The starting design was a nanobody modelled against a peptidoglycan binding-like domain-containing protein from Streptomycetaceae, with all three of its complementarity-determining regions (CDRs) resting on the target. None of the binders described here was made or assayed, so every structure and binding effect is a prediction.

Target sequence: MANKWARTRAFWAGVVVASTTALLGGLASSPAQAYWPQDLATCKQAYGSEVYLAWDIPTVVLAKGSSGVCVRGLQDALLEAGAVRAEDQPGFVDGSFGPKTYNAVVAFQRRAGVTGGADGVVGRYTWHHLIATVGFE

Starting nanobody: EVQLVESGGGLVQAGGSLRLSCAASGFTVSTWYTGWYRQAPGKQRVVVASIFPNGPTRYPDSVKGRFTISRDNAKNTVYLQMNSLKPEDTAVYYCAKPSFDPEDKYHWGQGTQVTVSS

Structure prediction before any mutation:
Amino acid sequence: MANKWARTRAFWAGVVVASTTALLGGLASSPAQAYWPQDLATCKQAYGSEVYLAWDIPTVVLAKGSSGVCVRGLQDALLEAGAVRAEDQPGFVDGSFGPKTYNAVVAFQRRAGVTGGADGVVGRYTWHHLIATVGFE
Amino acid sequence: EVQLVESGGGLVQAGGSLRLSCAASGFTVSTWYTGWYRQAPGKQRVVVASIFPNGPTRYPDSVKGRFTISRDNAKNTVYLQMNSLKPEDTAVYYCAKPSFDPEDKYHWGQGTQVTVSS
């Protein structure tokens, strides 16, 4: 019989963000569900994906002004990659590609040496580097 | 060249503990995802611990509370502390780092055998 602890593991209990009162009301139970399988998977399902160098990545191009579930997926990945300044982290995953998301993308692109440079545009090369770096499926 | 070398496996009685090490070269463990995986005979290789670049860790329910992944950035090494071991934990354990190789999603180490006796 599955241990009731199985349900608590889906919560990924080691992540402080998941346990804070700052979590969205309905999302307090599982940060892994909020950013790993859900937003990125929904983005790929709705807007397409491709396998590029072994990694299944979104085909959408995101830039300042973009919004929606693919931006939330990007924002989750940027947090996991450590590309978001500490002062920008509260409320960062909001589905709106504004100046804070732009700065995080540029910071990641510079750190990773992404092909095409640090232009703040999330295309094939940035998606690939980011998703592989954080090990998101 | 990326290399991952696992060590610390062996034979241990049920209820015992082991600490596995993954010595990494060719990349920096603090800026990449690293995972511990295991493969029991005749089974698929499955993840048992993950550590993300910004520090968070994740575990499946089967090992949560018993296994702890950590890293020492100065030694460029990732660890798996395994406590309260059960015969079901018997497997070859591998550490892995994501790869840009079109044929393989991960760089893998050679693995270290863990055998838990009743």

Residues are numbered sequentially along each chain, without an antibody numbering scheme. CDR1 lay at the center of the site, where binder Tyr33 formed a backbone-to-backbone hydrogen bond with target Thr133 and rested against Val134 and Gly135. On one side, CDR2 reached the target's helical Leu79 and Glu80 and its aromatic Tyr35 and Trp36. On the other, CDR3 gathered around target Trp55, a strand residue, and the nearby Glu137. Within that loop, Ser99 made a backbone hydrogen bond to target Trp55, Phe100 lay on target His128, His129 and Ala132, and Pro102 touched target Leu53.

Each mutant was compared with the parent sequence, meaning the best design up to that point. Mutations always refer to the binder.

The first mutant carried W32T, in CDR1, where Trp32 had rested against target Thr133. The result was a large predicted loss. No reliable binding pose emerged, so the threonine's contacts were unknown. A small, polar side chain probably offered too little nonpolar surface to cover this part of the target helix.

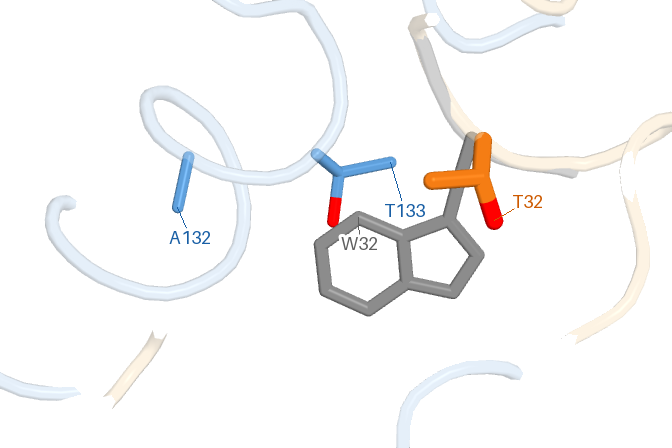
W32T laid onto the parent's pose near target Ala132 and Thr133, with the old side chain gray, the new one orange and target residues blue. Each close-up shows one of several predicted models, with close polar atoms joined by dashes; the text follows the consensus of the predictions, so the two can differ.

P53M changed a CDR2 proline that touched target Val134. This mutant came out far behind in the prediction, and its position on the target was uncertain. Methionine is also nonpolar, but it lacks the ring that restricts proline's backbone, so the loop may have lost a useful shape.

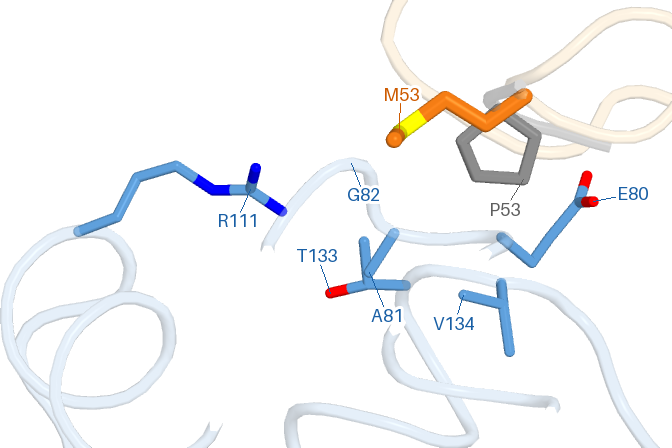
P53M among target Glu80, Ala81, Arg111, Thr133 and Val134.

N54S and Y106V were introduced together. In CDR2, Asn54 had hydrogen-bonded to the backbone of target Leu79 and touched Glu80; in CDR3, Tyr106 had lain against target Trp55 and hydrogen-bonded to Glu137. Predicted affinity was much lower, with no dependable pose. Valine has neither tyrosine's ring nor its hydroxyl, but this pair alone could not show which mutation was responsible.

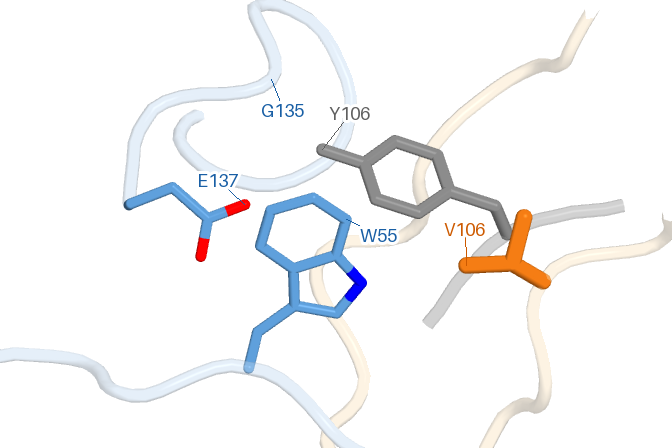
Y106V overlaid on the parent's pose beside target Trp55, Gly135 and Glu137.

K105E reversed a charge in CDR3. Lys105 had formed a salt bridge with target Glu137 and lain along Ala54 and Trp55. The mutation was expected to reduce affinity sharply, and the complex could not be modelled with confidence. A likely cause was that an attractive pair of charges had become two neighboring carboxylates, which repel.

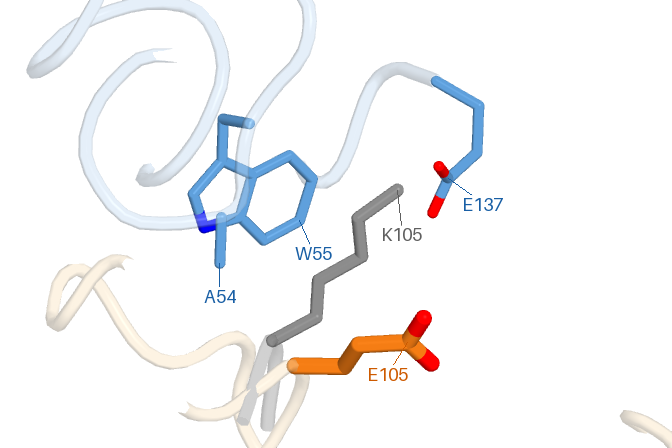
K105E in the parent's pose, with target Ala54, Trp55 and Glu137.

P98I replaced the CDR3 proline that sat against target Trp55 and Ala132. A large predicted loss followed, leaving no trustworthy contacts to inspect. Preserving nonpolar character was evidently not enough. The branched isoleucine may have crowded the site, or the loop may have depended on proline's fixed geometry.

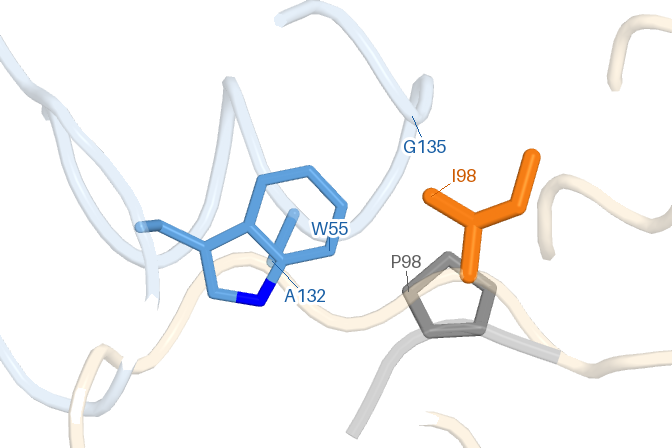
P98I placed on the parent's pose near target Trp55, Ala132 and Gly135.

K105A trimmed the lysine that touched target Ala54, Trp55 and Glu137 to a methyl group. Predicted affinity was far lower, and the pose was unresolved. Because alanine is uncharged, this result suggested that repulsion was not the whole explanation for K105E. The lysine itself seemed to contribute, through its charge, its long hydrocarbon stem or both.

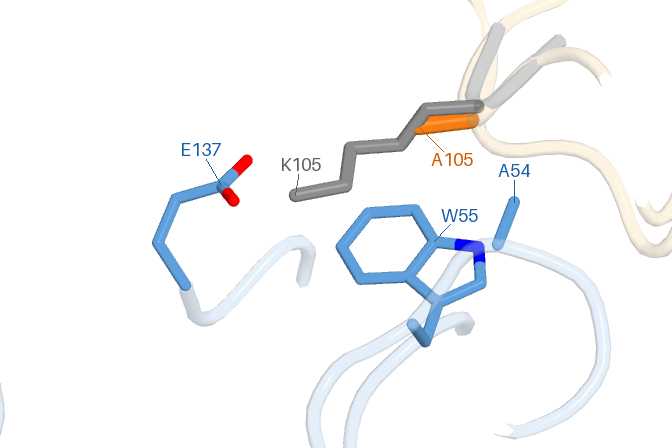
K105A superimposed on the parent's pose by target Ala54, Trp55 and Glu137.

D104W put a large aromatic residue in place of a CDR3 aspartate that only grazed target Ala54. The mutant fell far behind in the prediction and had no convincing pose. The aspartate's contacts did not explain this, although an effect on the shape of CDR3 was possible.

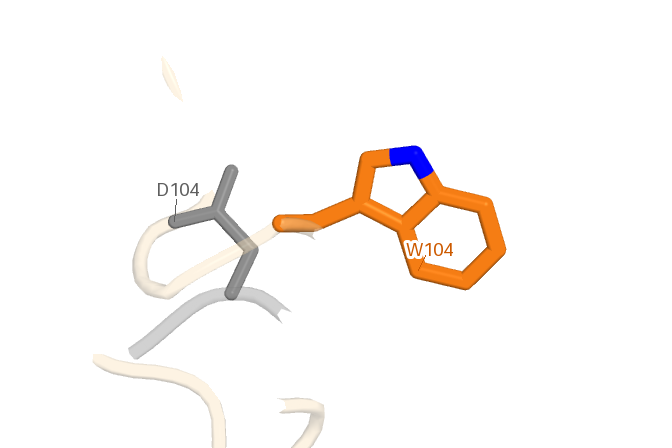
D104W laid onto the parent's pose, with no target residue close enough to be drawn.

P98V and Y106A altered two CDR3 neighbors of target Trp55. Pro98 had also touched target Ala132, and Tyr106 had hydrogen-bonded to target Glu137. Together they produced a large predicted loss, with no clear binding mode. Either could have disturbed the packing around the tryptophan, and their effects could not be separated.

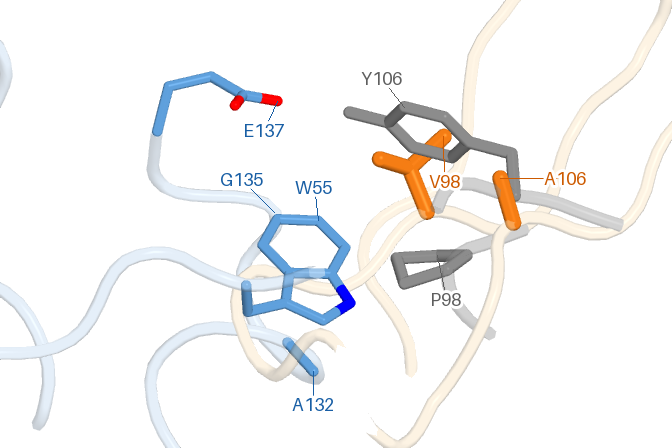
P98V and Y106A in the parent's pose, with target Trp55, Ala132, Gly135 and Glu137.

Another mutant combined R58N with P98V. Arg58, in CDR2, had lain against target Tyr35 and Trp36 and formed a salt bridge with Glu80, while Pro98 had touched target Trp55 and Ala132. The pair was expected to reduce affinity greatly, and no pose was credible. The earlier P98I result made the proline a suspect, but a cost from the shorter, neutral asparagine could not be excluded.

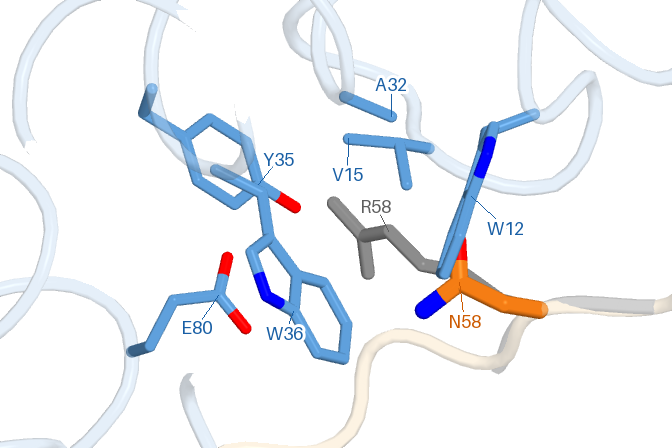
R58N overlaid on the parent's pose, with target residues including Tyr35, Trp36 and Glu80.

Y106M exchanged the tyrosine that contacted target Trp55 and Glu137 for a flexible, nonpolar side chain. Predicted affinity was much lower, and the nanobody could not be placed reliably. This single mutation showed that the prediction was sensitive to Tyr106 itself. Tyrosine probably suited the site because it offered both a flat ring to the tryptophan and a hydrogen bond donor to the glutamate.

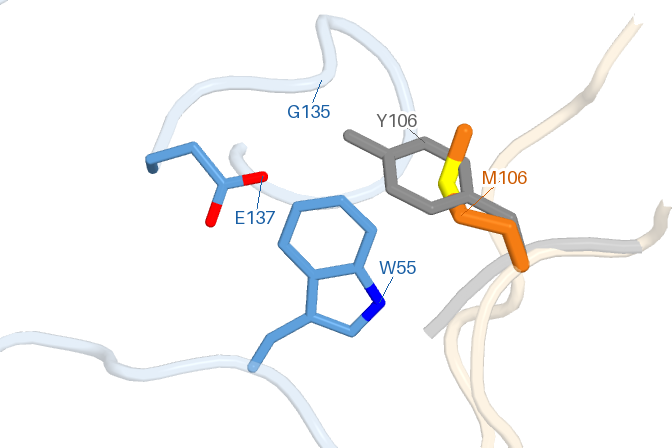
Y106M placed on the parent's pose next to target Trp55, Gly135 and Glu137.

P98D and D104G changed the proline beside target Trp55 and Ala132 along with the aspartate that brushed target Ala54. In the prediction this mutant came out far behind, without an interpretable pose. A carboxylate would be costly to bury against nonpolar residues, and glycine could have loosened the loop, though neither effect was isolated. Every mutant lacking Pro98 had fared poorly.

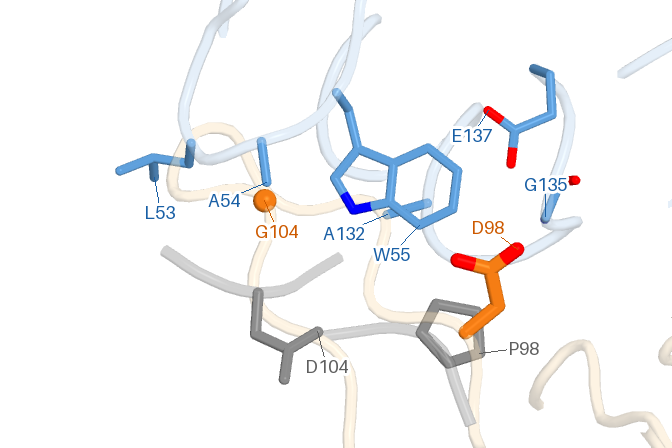
P98D and D104G in the parent's pose, near target Leu53, Ala54, Trp55 and Ala132.

R58K kept the positive charge of the arginine that met target Tyr35, Trp36 and Glu80. Predicted affinity was essentially unchanged, and the starting design remained the parent sequence. The pose shifted, and Lys58 made no consistent contact with the target. The arginine's contacts therefore seemed dispensable, or else the shift compensated for them. A salt bridge seen in a model need not be essential.

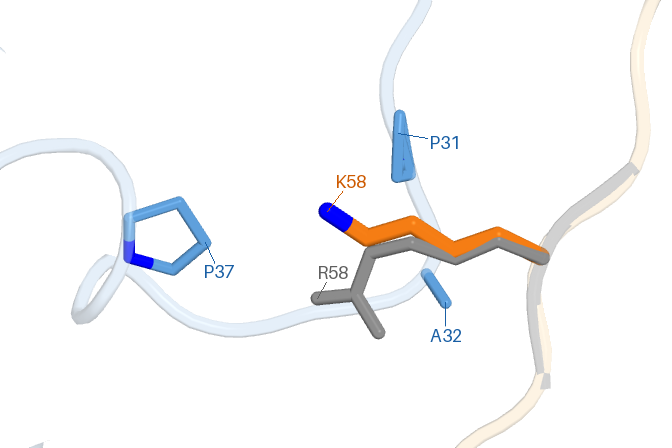
R58K near target Pro31, Ala32 and Pro37, with the parent laid onto the mutant's pose.

N54S, on its own, shortened the CDR2 residue that hydrogen-bonded to the backbone of target Leu79 and touched Glu80. It gave a predicted gain and entered the parent sequence. In a shifted pose, Ser54 made both a backbone hydrogen bond and a further hydrogen bond with target Glu80. Elsewhere, binder Arg58 picked up a contact with target Gln33, and binder Phe52 lost its contact with Glu80. The small hydroxyl-bearing side chain probably let the loop engage the glutamate more directly. In hindsight, Y106V was the likely source of the loss when the two mutations were paired.

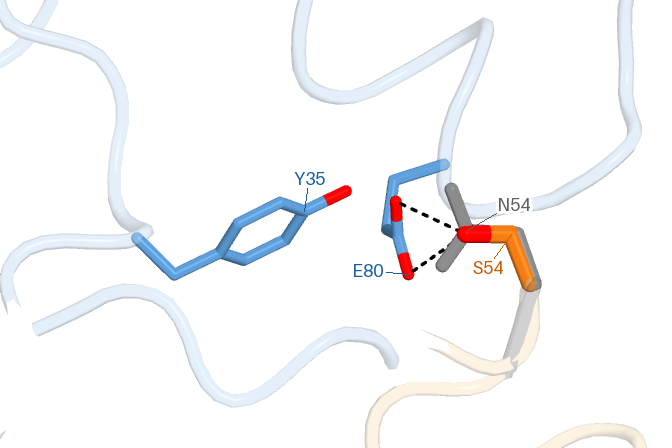
N54S beside target Tyr35 and Glu80, with the parent laid onto the mutant's pose.

Y33P replaced the CDR1 tyrosine that shared a backbone hydrogen bond with target Thr133 and covered Val134 and Gly135. Predicted affinity was lower, so the mutation was not kept. The nanobody adopted a different pose, in which Pro33 touched target Thr133 and Phe136 without that hydrogen bond. Proline has no amide hydrogen and constrains the main chain, which may have prevented the pairing; losing the aromatic ring may also have mattered.

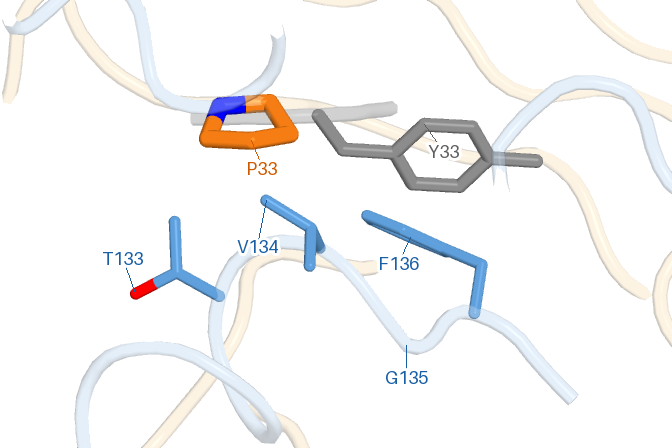
Y33P alongside target Thr133, Val134, Gly135 and Phe136.

T31V and K105E came as a pair. Thr31, in CDR1, had only skimmed target Thr133, whereas Lys105 still lay on target Ala54 and Trp55 and bridged to Glu137. The predicted loss was large, and the pose was indeterminate. Since K105E alone had done similar damage, the charge reversal was a sufficient explanation, and the effect of Val31 remained unknown.

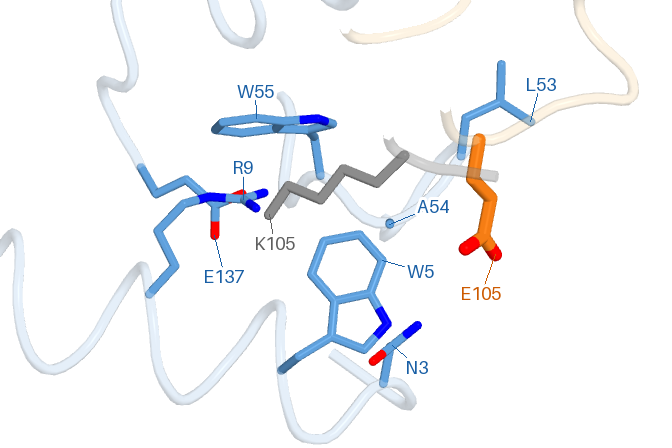
K105E with surrounding target residues, including Ala54, Trp55 and Glu137.

W32I and F52M replaced two aromatic residues. In the parent sequence, Trp32 of CDR1 rested on target Thr133, and Phe52 of CDR2 on target Phe136. This mutant came out ahead in the prediction, and both mutations were carried forward. In a different pose, Ile32 kept the Thr133 contact, while Met52 touched target Tyr35, Glu80, Val134 and Phe136. Flexible methionine may have fitted this uneven surface better than a rigid ring. Isoleucine, larger and less polar than the threonine tried earlier, may have preserved enough nonpolar cover at position 32. Neither mutation could be credited individually.

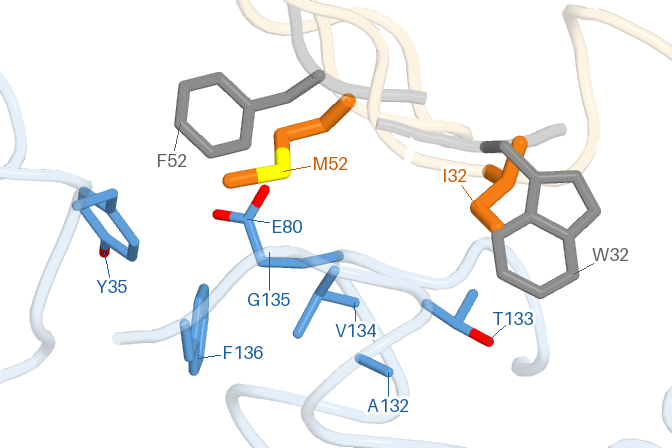
F52M and W32I with target Tyr35, Glu80 and the stretch from Ala132 to Phe136.

P56R changed a CDR2 proline that made only glancing contact with target Glu80. The mutation was expected to enhance affinity and was retained. The pose shifted, and Arg56 formed a salt bridge with Glu80. Its long, positively charged side chain probably helped by reaching a carboxylate with which proline could make no comparable interaction.

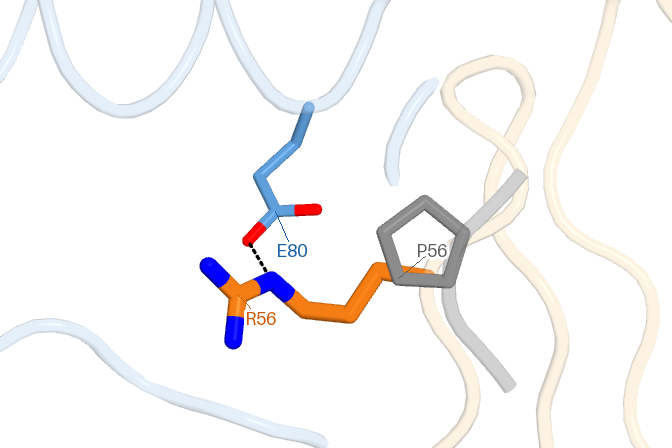
P56R next to target Glu80.

That mutant was the best design overall. It carried W32I, F52M, N54S and P56R, came out far ahead of the starting design in the prediction, and had a confidently modelled interface.

Final nanobody: EVQLVESGGGLVQAGGSLRLSCAASGFTVSTIYTGWYRQAPGKQRVVVASIMPSGRTRYPDSVKGRFTISRDNAKNTVYLQMNSLKPEDTAVYYCAKPSFDPEDKYHWGQGTQVTVSS

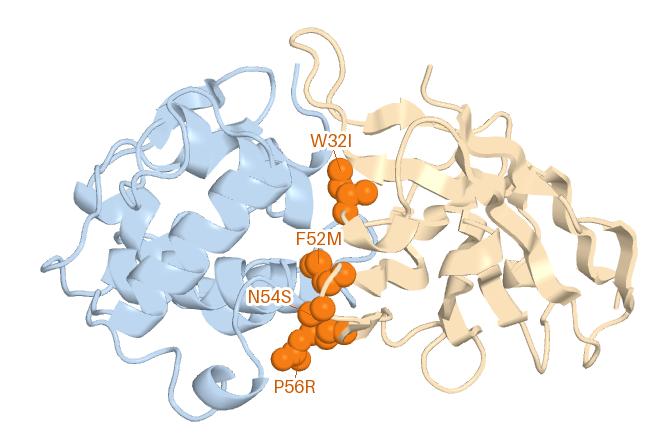
The whole final complex, with the target pale blue, the binder pale orange and the side chains that differ from the start as orange spheres.

Taken together, the predictions favored a binder that preserved CDR3 around target Trp55 and Glu137. This meant a compact, rigid proline at 98, a long, positive lysine at 105, and a tyrosine at 106 to supply both ring and hydroxyl. Binder Ser99, Phe100 and Pro102 retained their original contacts in the final model, and framework Val47 touched target Trp5 and shared a backbone hydrogen bond with Pro31. These positions were never varied, so their preferences remained open.

Along target Thr133 to Phe136, the predictions favored Tyr33 with its backbone hydrogen bond intact, accompanied by sizeable nonpolar side chains at 32 and 52, where isoleucine and methionine did best as a pair. Around target Glu80, they favored hydrogen bonding and positive charge, provided by a small serine at 54 and an arginine at 56, with Pro53 left in place. Position 58 tolerated lysine as well as arginine.

The changes to avoid, according to the predictions, were replacing Pro98 or Tyr106, removing or reversing the charge at 105, and placing threonine at 32, proline at 33, methionine at 53 or tryptophan at 104. The highest predicted affinity came from leaving CDR3 intact, keeping nonpolar cover over the center of the site, and giving target Glu80 complementary partners in CDR2.